# Mutating a nanobody against ribonuclease P protein component 2

A surface that mixes aromatic rings, acidic side chains and open backbone poses a problem: a binder must cover the nonpolar parts without leaving the polar ones unpartnered. The site studied here, on ribonuclease P protein component 2 from the Asgard group, was such a surface. Every structure was computed, and every binding outcome was inferred from those models rather than measured.

Target sequence: MKAEKHRYIAFEIISKINEITEEKLLNTIWHQLYTLYGEHGTSKMGLWLMNFDPKNKKGILRCNLKELDKLRTALATITSFDRKKQPEVIFYIIGISGTIKTIKEKYFLEK

Starting nanobody: DVQLVESGGGLVQPGGSLRLSCAASESIFKKNILAWYRQGPGEQRELVAVILEDGITVYADSVKGRFTISRDNAKNMVYLLMSNLRPEDTAVYYCNRFGRPPWGQGTQVTVSS

Predicted starting complex, target first:
């Protein structure tokens, strides 16, 4: 039996919003996944938030390899954390890697 | 200051039921997605069930139809009602705000004949 393979996605949120909380981020992502893919599709994602910086609006998500394209699509279609007709965010994918070590070293420089 | 306390585990026979409870501080509970995870012997922690802030629920395929997640926002409590338990459900069960630290000690569920 083969272990489930994962992918780590480094992302940045481009927005005039000063600070984005983890709970707002996660609520928005989960609702978008549910809207696009329903309960079954969402349950298969293997979604984890590995790291998130609310001020710099950068983070790392993990998902199951087979669900990577669905997660990328969900992120690309999020335009706001407010349901009002005011587009205010863009999720920019910085990079994707099979290990968290590589994604941190390559895309999240530590001082 | 931030704490999660799981309870309600125990030893049950196959086909039995348990209700797990999780008390969380208001800072963890309010506006957050809450979830139950489990970790079997020698295995990685896996998602069991999620309840969103507005009450939407998502279940792992392995437990759908047998487990029910619920939340009581007034009491800052999350529950997992487990029925028709199987030996493969044996694990330490944790509640959490979707995989983010801190983690509680968990509560052991053992299903054995």
């Amino acid at each position: 039996m083969k272990a489930e393979k994962h992918r780590y996605i480094a992302f940045e949120i481009i927005s005039k919003i000063n600070e984005i909380t983890e709970e707002k981020l996660l609520n928005t992502i989960w609702h978008q996944l549910y809207t696009l893919y329903g309960e079954h599709g969402t349950s298969k994602m293997g979604l984890w938030l590995m790291n998130f910086d609310p001020k710099n609006k950068k983070g790392i998500l993990r998902c199951n390899l087979k669900e990577l394209d669905k997660l990328r699509t969900a992120l690309a279609t999020i335009t706001s954390f407010d349901r009002k007709k005011q587009p205010e965010v863009i999720f920019y994918i910085i990079g994707i890697s099979g290990t968290i070590k590589t994604i941190k070293e390559k895309y999240f420089l530590e001082k | 200051d931030v704490q999660l306390v799981e309870s309600g585990g125990g030893l049950v026979q196959p086909g039995g039921s348990l209700r797990l409870s999780c008390a969380a501080s208001e800072s963890i509970f309010k506006k957050n997605i809450l979830a139950w995870y489990r970790q079997g012997p020698g295995e990685q922690r896996e998602l069991v069930a999620v309840i969103l802030e507005d009450g939407i629920t998502v279940y792992a395929d392995s437990v759908k139809g047998r487990f029910t997640i619920s939340r009581d926002n007034a009491k800052n409590m999350v529950y997992l009602l487990m029925s028709n338990l199987r030996p493969e459900d044996t694990a330490v069960y944790y509640c959490n705000r979707f995989g983010r630290p801190p983690w509680g000690q968990g509560t052991q569920v053992t299903v054995s004949s």

Numbering is sequential along each chain, not by an antibody scheme. Mutated residues belong to the nanobody, and the partners they touch belong to the target. The target presented helices bearing Glu22, Trp30, Tyr34 and Glu39, and a strand from Trp48 to Phe52. Each design was built on and compared with the incumbent, the best so far, and its mutations were kept only if it took that place.

## Lysine 31 to aspartate, arginine 100 to tryptophan

In CDR1, the Lys31 backbone hydrogen-bonded to Asn27. In CDR3, Arg100 formed a salt bridge with Glu22 and bonded to the backbone of Leu49 and Met50. The design was a far poorer predicted binder. Asp31 kept its bond, but Trp100 only rested against Glu22, Leu49 and Asn51. Losing positive charge twice near an acidic patch may have been costly.

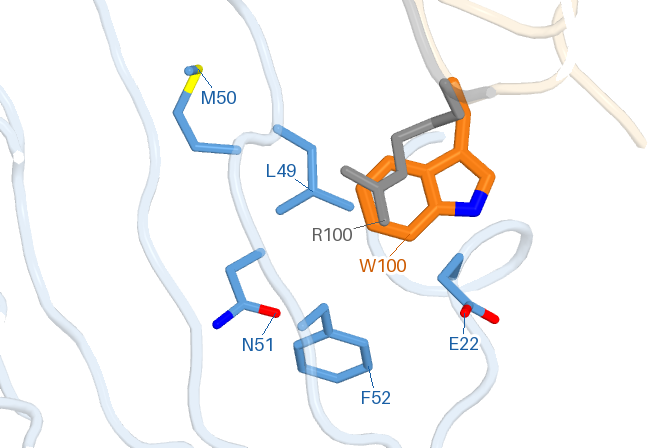
Arginine 100 (gray) to tryptophan (orange), with target Glu22 and Leu49 to Phe52 (blue). Throughout, dashed lines are the polar contacts of just the one model drawn; the text follows the consensus of the predictions, so the two can differ.

## Isoleucine 33 to leucine, leucine 52 to threonine

Ile33 (CDR1) lay against Leu26, Asn27 and Trp30, and Leu52 (CDR2) against Trp30 and His31. Predicted affinity fell sharply. No reliable complex emerged, perhaps because the smaller, polar threonine covered Trp30 poorly.

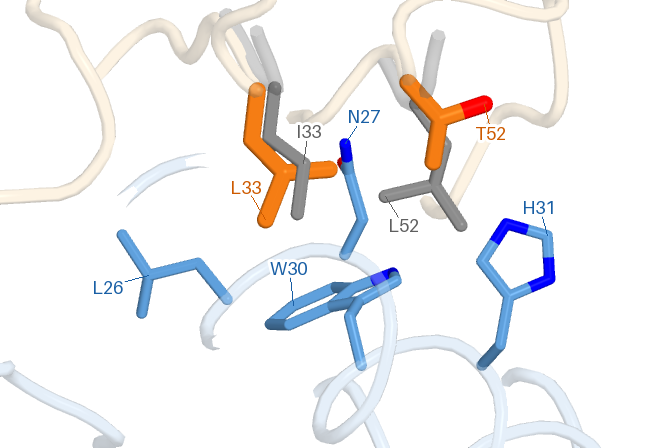
Isoleucine 33 to leucine and leucine 52 to threonine, with target Leu26, Asn27, Trp30 and His31.

## Leucine 52 to isoleucine, arginine 97 to serine

Leu52 covered Trp30 and His31, while Arg97 (CDR3) paired with Glu22. A weaker binder was expected. Ile52 left Trp30 and only grazed His31 and Tyr34, and Ser97 found no stable partner. Either loss could explain the decline.

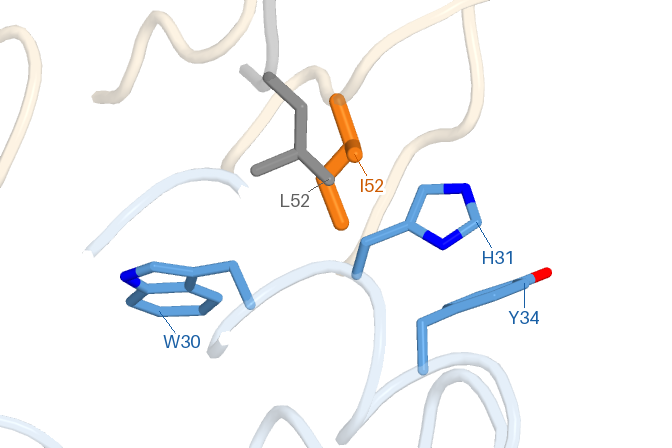
Leucine 52 to isoleucine, with target Trp30, His31 and Tyr34.

## Isoleucine 33 to asparagine, arginine 100 to tyrosine

Ile33 contacted the Trp30 helix, and Arg100 linked Glu22 to the strand. This was a much poorer predicted binder, with no dependable placement. A polar amide plausibly suited the nonpolar patch badly, and tyrosine could not supply the salt bridge.

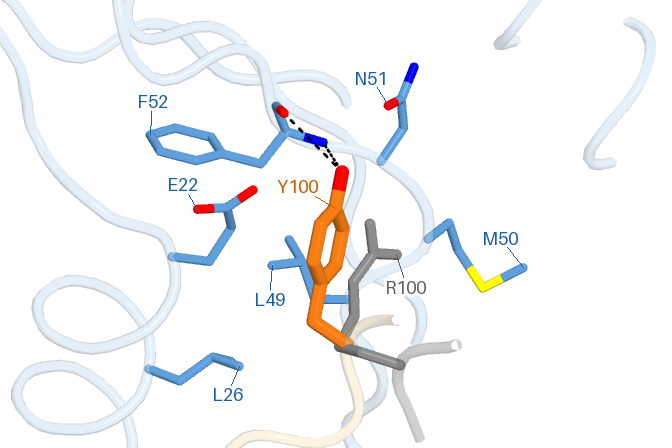
Arginine 100 to tyrosine, with target Glu22, Leu26 and Leu49 to Phe52.

## Leucine 52 to tryptophan, valine 58 to alanine, arginine 100 to tyrosine

Leu52 and Val58 (CDR2) both touched Trp30, with Val58 also meeting Tyr34, Glu39, Thr42 and Ser43; Arg100 held Glu22. Predicted affinity dropped steeply, and the binding mode became uncertain. Crowding at 52, a cavity at 58 and the lost charge were all possible causes.

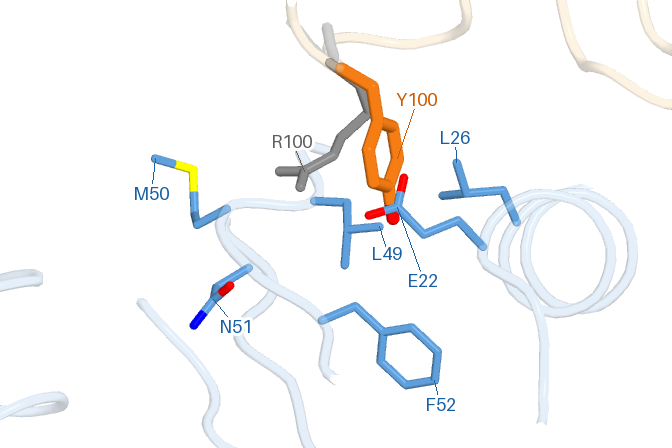
Arginine 100 to tyrosine, overlaid on the incumbent's pose, with target Glu22, Leu26 and Leu49 to Phe52.

## Valine 58 to methionine, glycine 99 to leucine

Val58 nestled among Trp30, Tyr34 and Thr42, whereas Gly99 (CDR3) merely brushed Trp48. The design was expected to be a far weaker binder. It could not be placed reliably, possibly because the larger side chains lacked room.

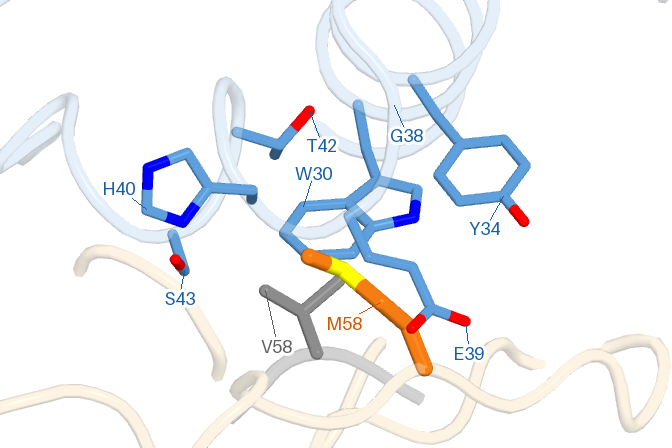
Valine 58 to methionine, with target Trp30, Tyr34, Glu39, Thr42 and Ser43.

## Asparagine 32 to tyrosine, aspartate 54 to histidine

Asn32 (CDR1) skimmed Glu23 and Asn27, and Asp54 (CDR2) skimmed His31. Predicted affinity fell. Tyr32 settled against Glu23 and His54 remained marginal, but Arg97 lost Glu22 and Val58 lost Tyr34. The added bulk may have shifted the nanobody.

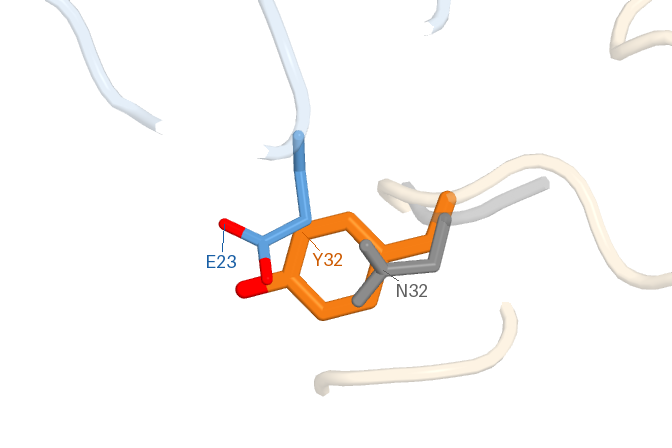
Asparagine 32 to tyrosine, with target Glu23.

## Glutamate 53 to threonine, arginine 100 to isoleucine

Glu53 (CDR2) touched Asn27 and hydrogen-bonded to His31, while Arg100 engaged Glu22 and the strand. The result was a far poorer predicted binder without a credible complex. Both replacements probably lacked the reach or polarity to preserve those bonds.

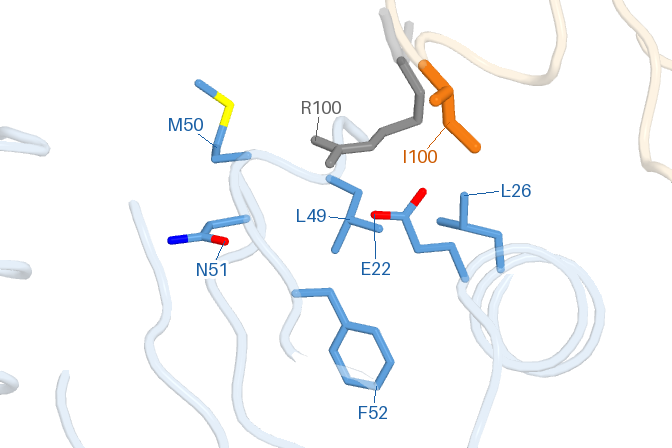
Arginine 100 to isoleucine, with target Glu22, Leu26 and Leu49 to Phe52.

## Glutamate 53 to serine, valine 58 to tyrosine

Glu53 bonded to His31, and Val58 sat between Trp30 and Ser43. Predicted affinity fell a long way, leaving the orientation unresolved. Serine may have been too short, or tyrosine too large for the space valine filled.

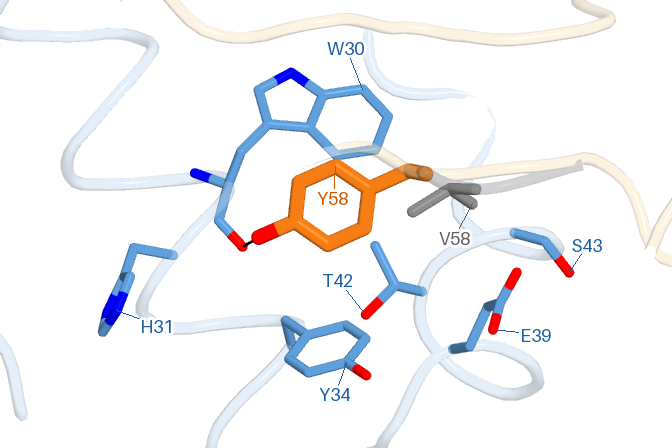
Valine 58 to tyrosine, with target Trp30, His31, Tyr34, Glu39, Thr42 and Ser43.

## Threonine 57 to leucine, phenylalanine 98 to proline, glycine 99 to serine

Thr57 (CDR2) grazed Tyr34 and Glu39. Phe98 (CDR3) lay against Leu26, Trp30, Leu47 and Trp48, and Gly99 brushed Trp48. The design was a better predicted binder and became the incumbent.

Leu57 stayed peripheral and Pro98 touched only Trp30, but the Ser99 backbone now bonded to Trp48 and to the Leu49 backbone. Arg100 released the strand, and framework Gln44 reached Ala3 and Glu4. Proline restricts backbone motion and may have set CDR3 along the strand, although no mutation was isolated.

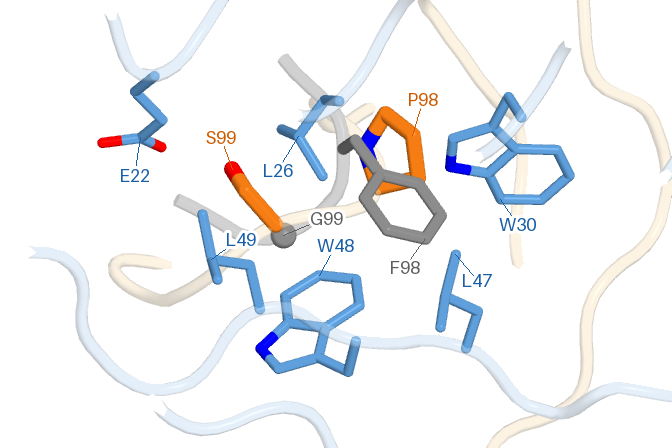
Phenylalanine 98 to proline and glycine 99 to serine, with target Glu22, Leu26, Trp30 and Leu47 to Leu49.

## Tyrosine 59 to arginine, arginine 100 to tryptophan

Tyr59 (CDR2) bonded to Glu39 through its backbone, and Arg100 retained its Glu22 salt bridge. Predicted affinity rose, and both mutations were kept. Arg59 preserved the backbone bond and added a salt bridge to Glu39, while Trp100 paired backbone to backbone with Leu49. The same tryptophan had accompanied a large loss earlier, so its effect probably depended on the reshaped loop or on the mutation made with it.

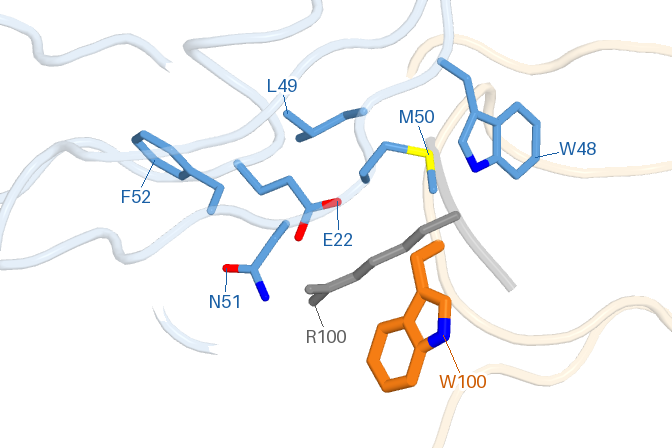
Arginine 100 to tryptophan, with target Glu22 and Trp48 to Phe52.

## Leucine 52 to arginine, arginine 59 to lysine

Leu52 rested on Trp30 and His31, and Arg59 paired with Glu39. The design was expected to be a much weaker binder, and no trustworthy arrangement was found. Since lysine conserved the charge at 59, a charge at the nonpolar position 52 was the likelier cause.

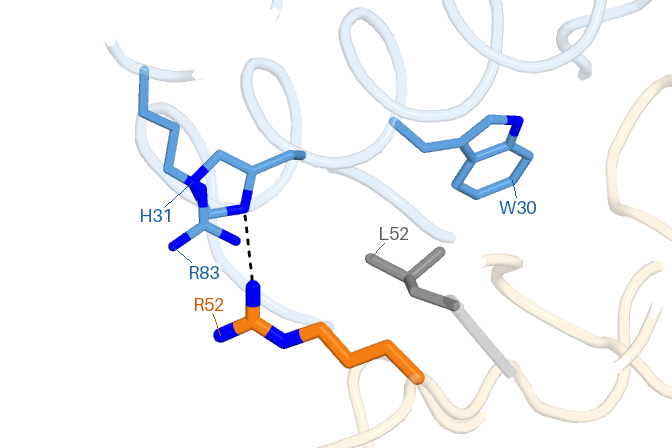
Leucine 52 to arginine, with target Trp30, His31 and Arg83.

## Isoleucine 33 to leucine, aspartate 54 to glutamate

Ile33 touched Leu26, Asn27 and Trp30, while Asp54 hardly reached His31. Predicted affinity was essentially unchanged, so the incumbent stayed. Leu33 kept Asn27 and Trp30, and Glu54 had no lasting contact. Leucine's apparent tolerance here suggested that Thr52 drove the earlier loss, albeit in a different background.

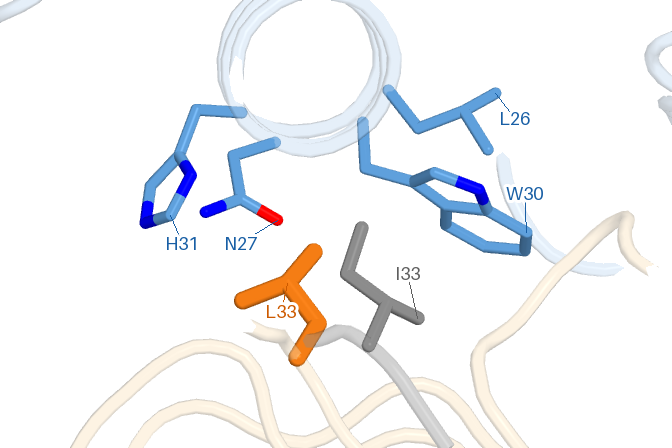
Isoleucine 33 to leucine, with target Leu26, Asn27, Trp30 and His31.

## Asparagine 32 to methionine, proline 101 to arginine

Asn32 lightly touched Glu23 and Asn27, and Pro101 (CDR3) had no steady partner. Expected to be a stronger binder, this design became the incumbent. Met32 only grazed Glu23, whereas Arg101 formed a salt bridge with Glu22. Restoring the pairing surrendered at position 100 was the likelier benefit, though the mutations were not separated.

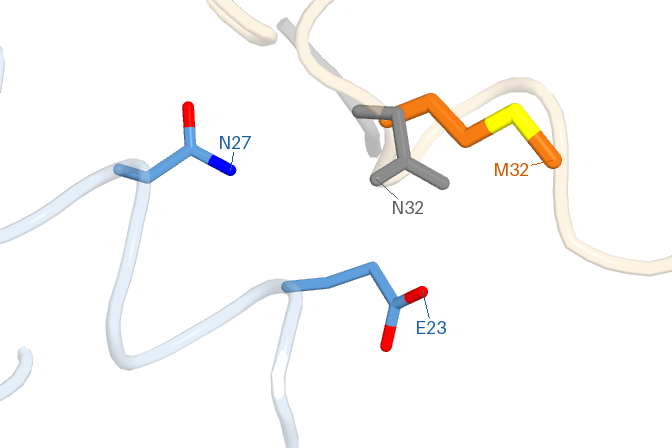
Asparagine 32 to methionine, with target Glu23 and Asn27.

## Isoleucine 28 to tyrosine, isoleucine 33 to histidine, valine 58 to threonine

Ile28 (CDR1) skimmed Glu23, while Ile33 and Val58 both lay against Trp30. Predicted affinity plunged, and the complex was poorly defined. Threonine resembles valine in shape, so added polarity around Trp30, at either 33 or 58, was a plausible cause.

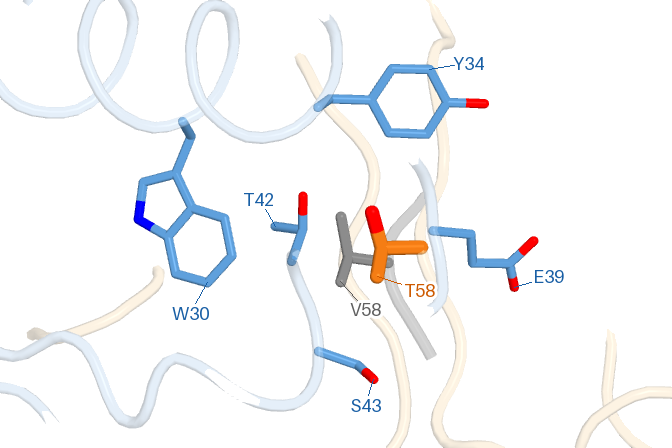
Valine 58 to threonine, with target Trp30, Tyr34, Glu39, Thr42 and Ser43.

## Isoleucine 56 to valine, valine 58 to arginine, arginine 59 to tyrosine

Ile56 (CDR2) and Val58 shared Tyr34, and Arg59 held Glu39. The design was a far poorer predicted binder that found no convincing position. Arginine probably fitted valine's compact site badly, and tyrosine could not keep the salt bridge.

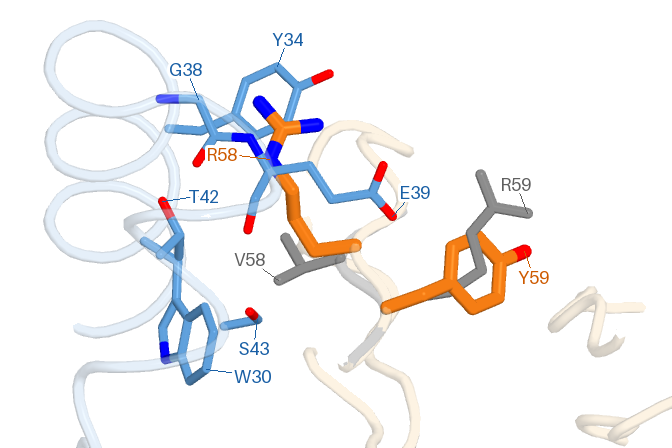
Valine 58 to arginine and arginine 59 to tyrosine, overlaid on the incumbent's pose, with target Trp30, Tyr34, Glu39, Thr42 and Ser43.

## Leucine 52 to lysine, glutamate 53 to methionine

Leu52 covered Trp30 and His31, while Glu53 touched Asn27 and bonded to it through its backbone. A much weaker binder was expected, with no reliable binding mode. Charge at 52 may again have disrupted the packing, though Met53 could have contributed.

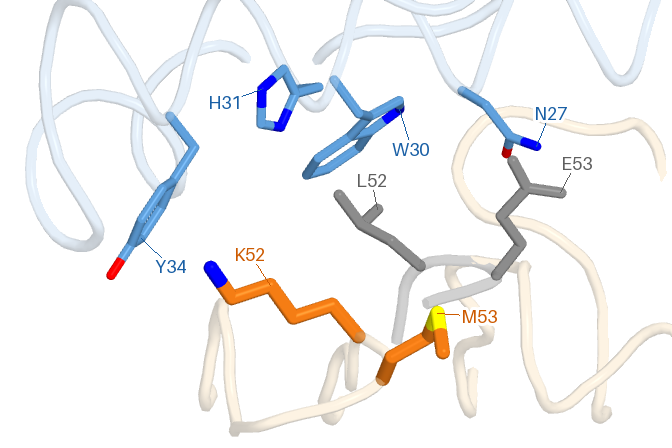
Leucine 52 to lysine and glutamate 53 to methionine, with target Asn27, Trp30, His31 and Tyr34.

## What this target wants

The best design carried Met32, Leu57, Arg59, Pro98, Ser99, Trp100 and Arg101. It was a far better predicted binder than the starting nanobody, with a confidently modelled interface.

Final nanobody: DVQLVESGGGLVQPGGSLRLSCAASESIFKKMILAWYRQGPGEQRELVAVILEDGILVRADSVKGRFTISRDNAKNMVYLLMSNLRPEDTAVYYCNRPSWRPWGQGTQVTVSS

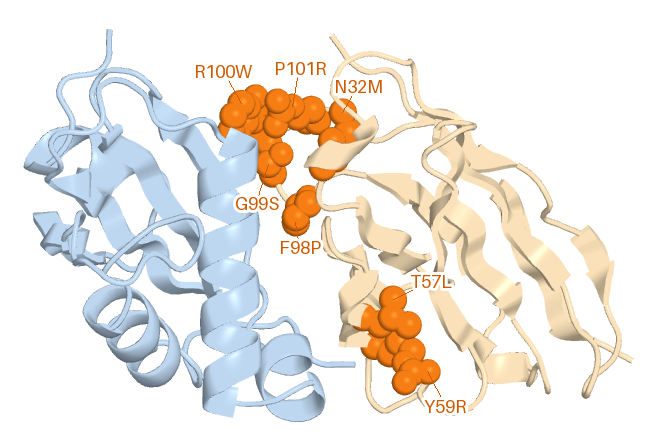
The final complex, with the target pale blue, the nanobody pale orange and mutated side chains as orange spheres.

The predictions favored aliphatic cover for the target's Trp30 and Tyr34: isoleucine or leucine at nanobody position 33, leucine at 52 and valine at 58, supported by Val50 and Ile56. They also favored positive charge opposite the acids, with nanobody Arg97 and Arg101 facing Glu22, and Arg59 and Lys64 facing Glu39. Along the target's strand, the preferred CDR3 ran Pro98, Ser99, Trp100 and bonded to the Leu49 backbone, while framework Tyr37 and Trp103 covered Trp48.

The models argued against polar residues at 33, against replacing Leu52, Glu53 or Val58, and against removing an arginine from Glu22 without a compensating interaction. Because mutations always came in groups, these preferences remain inferences.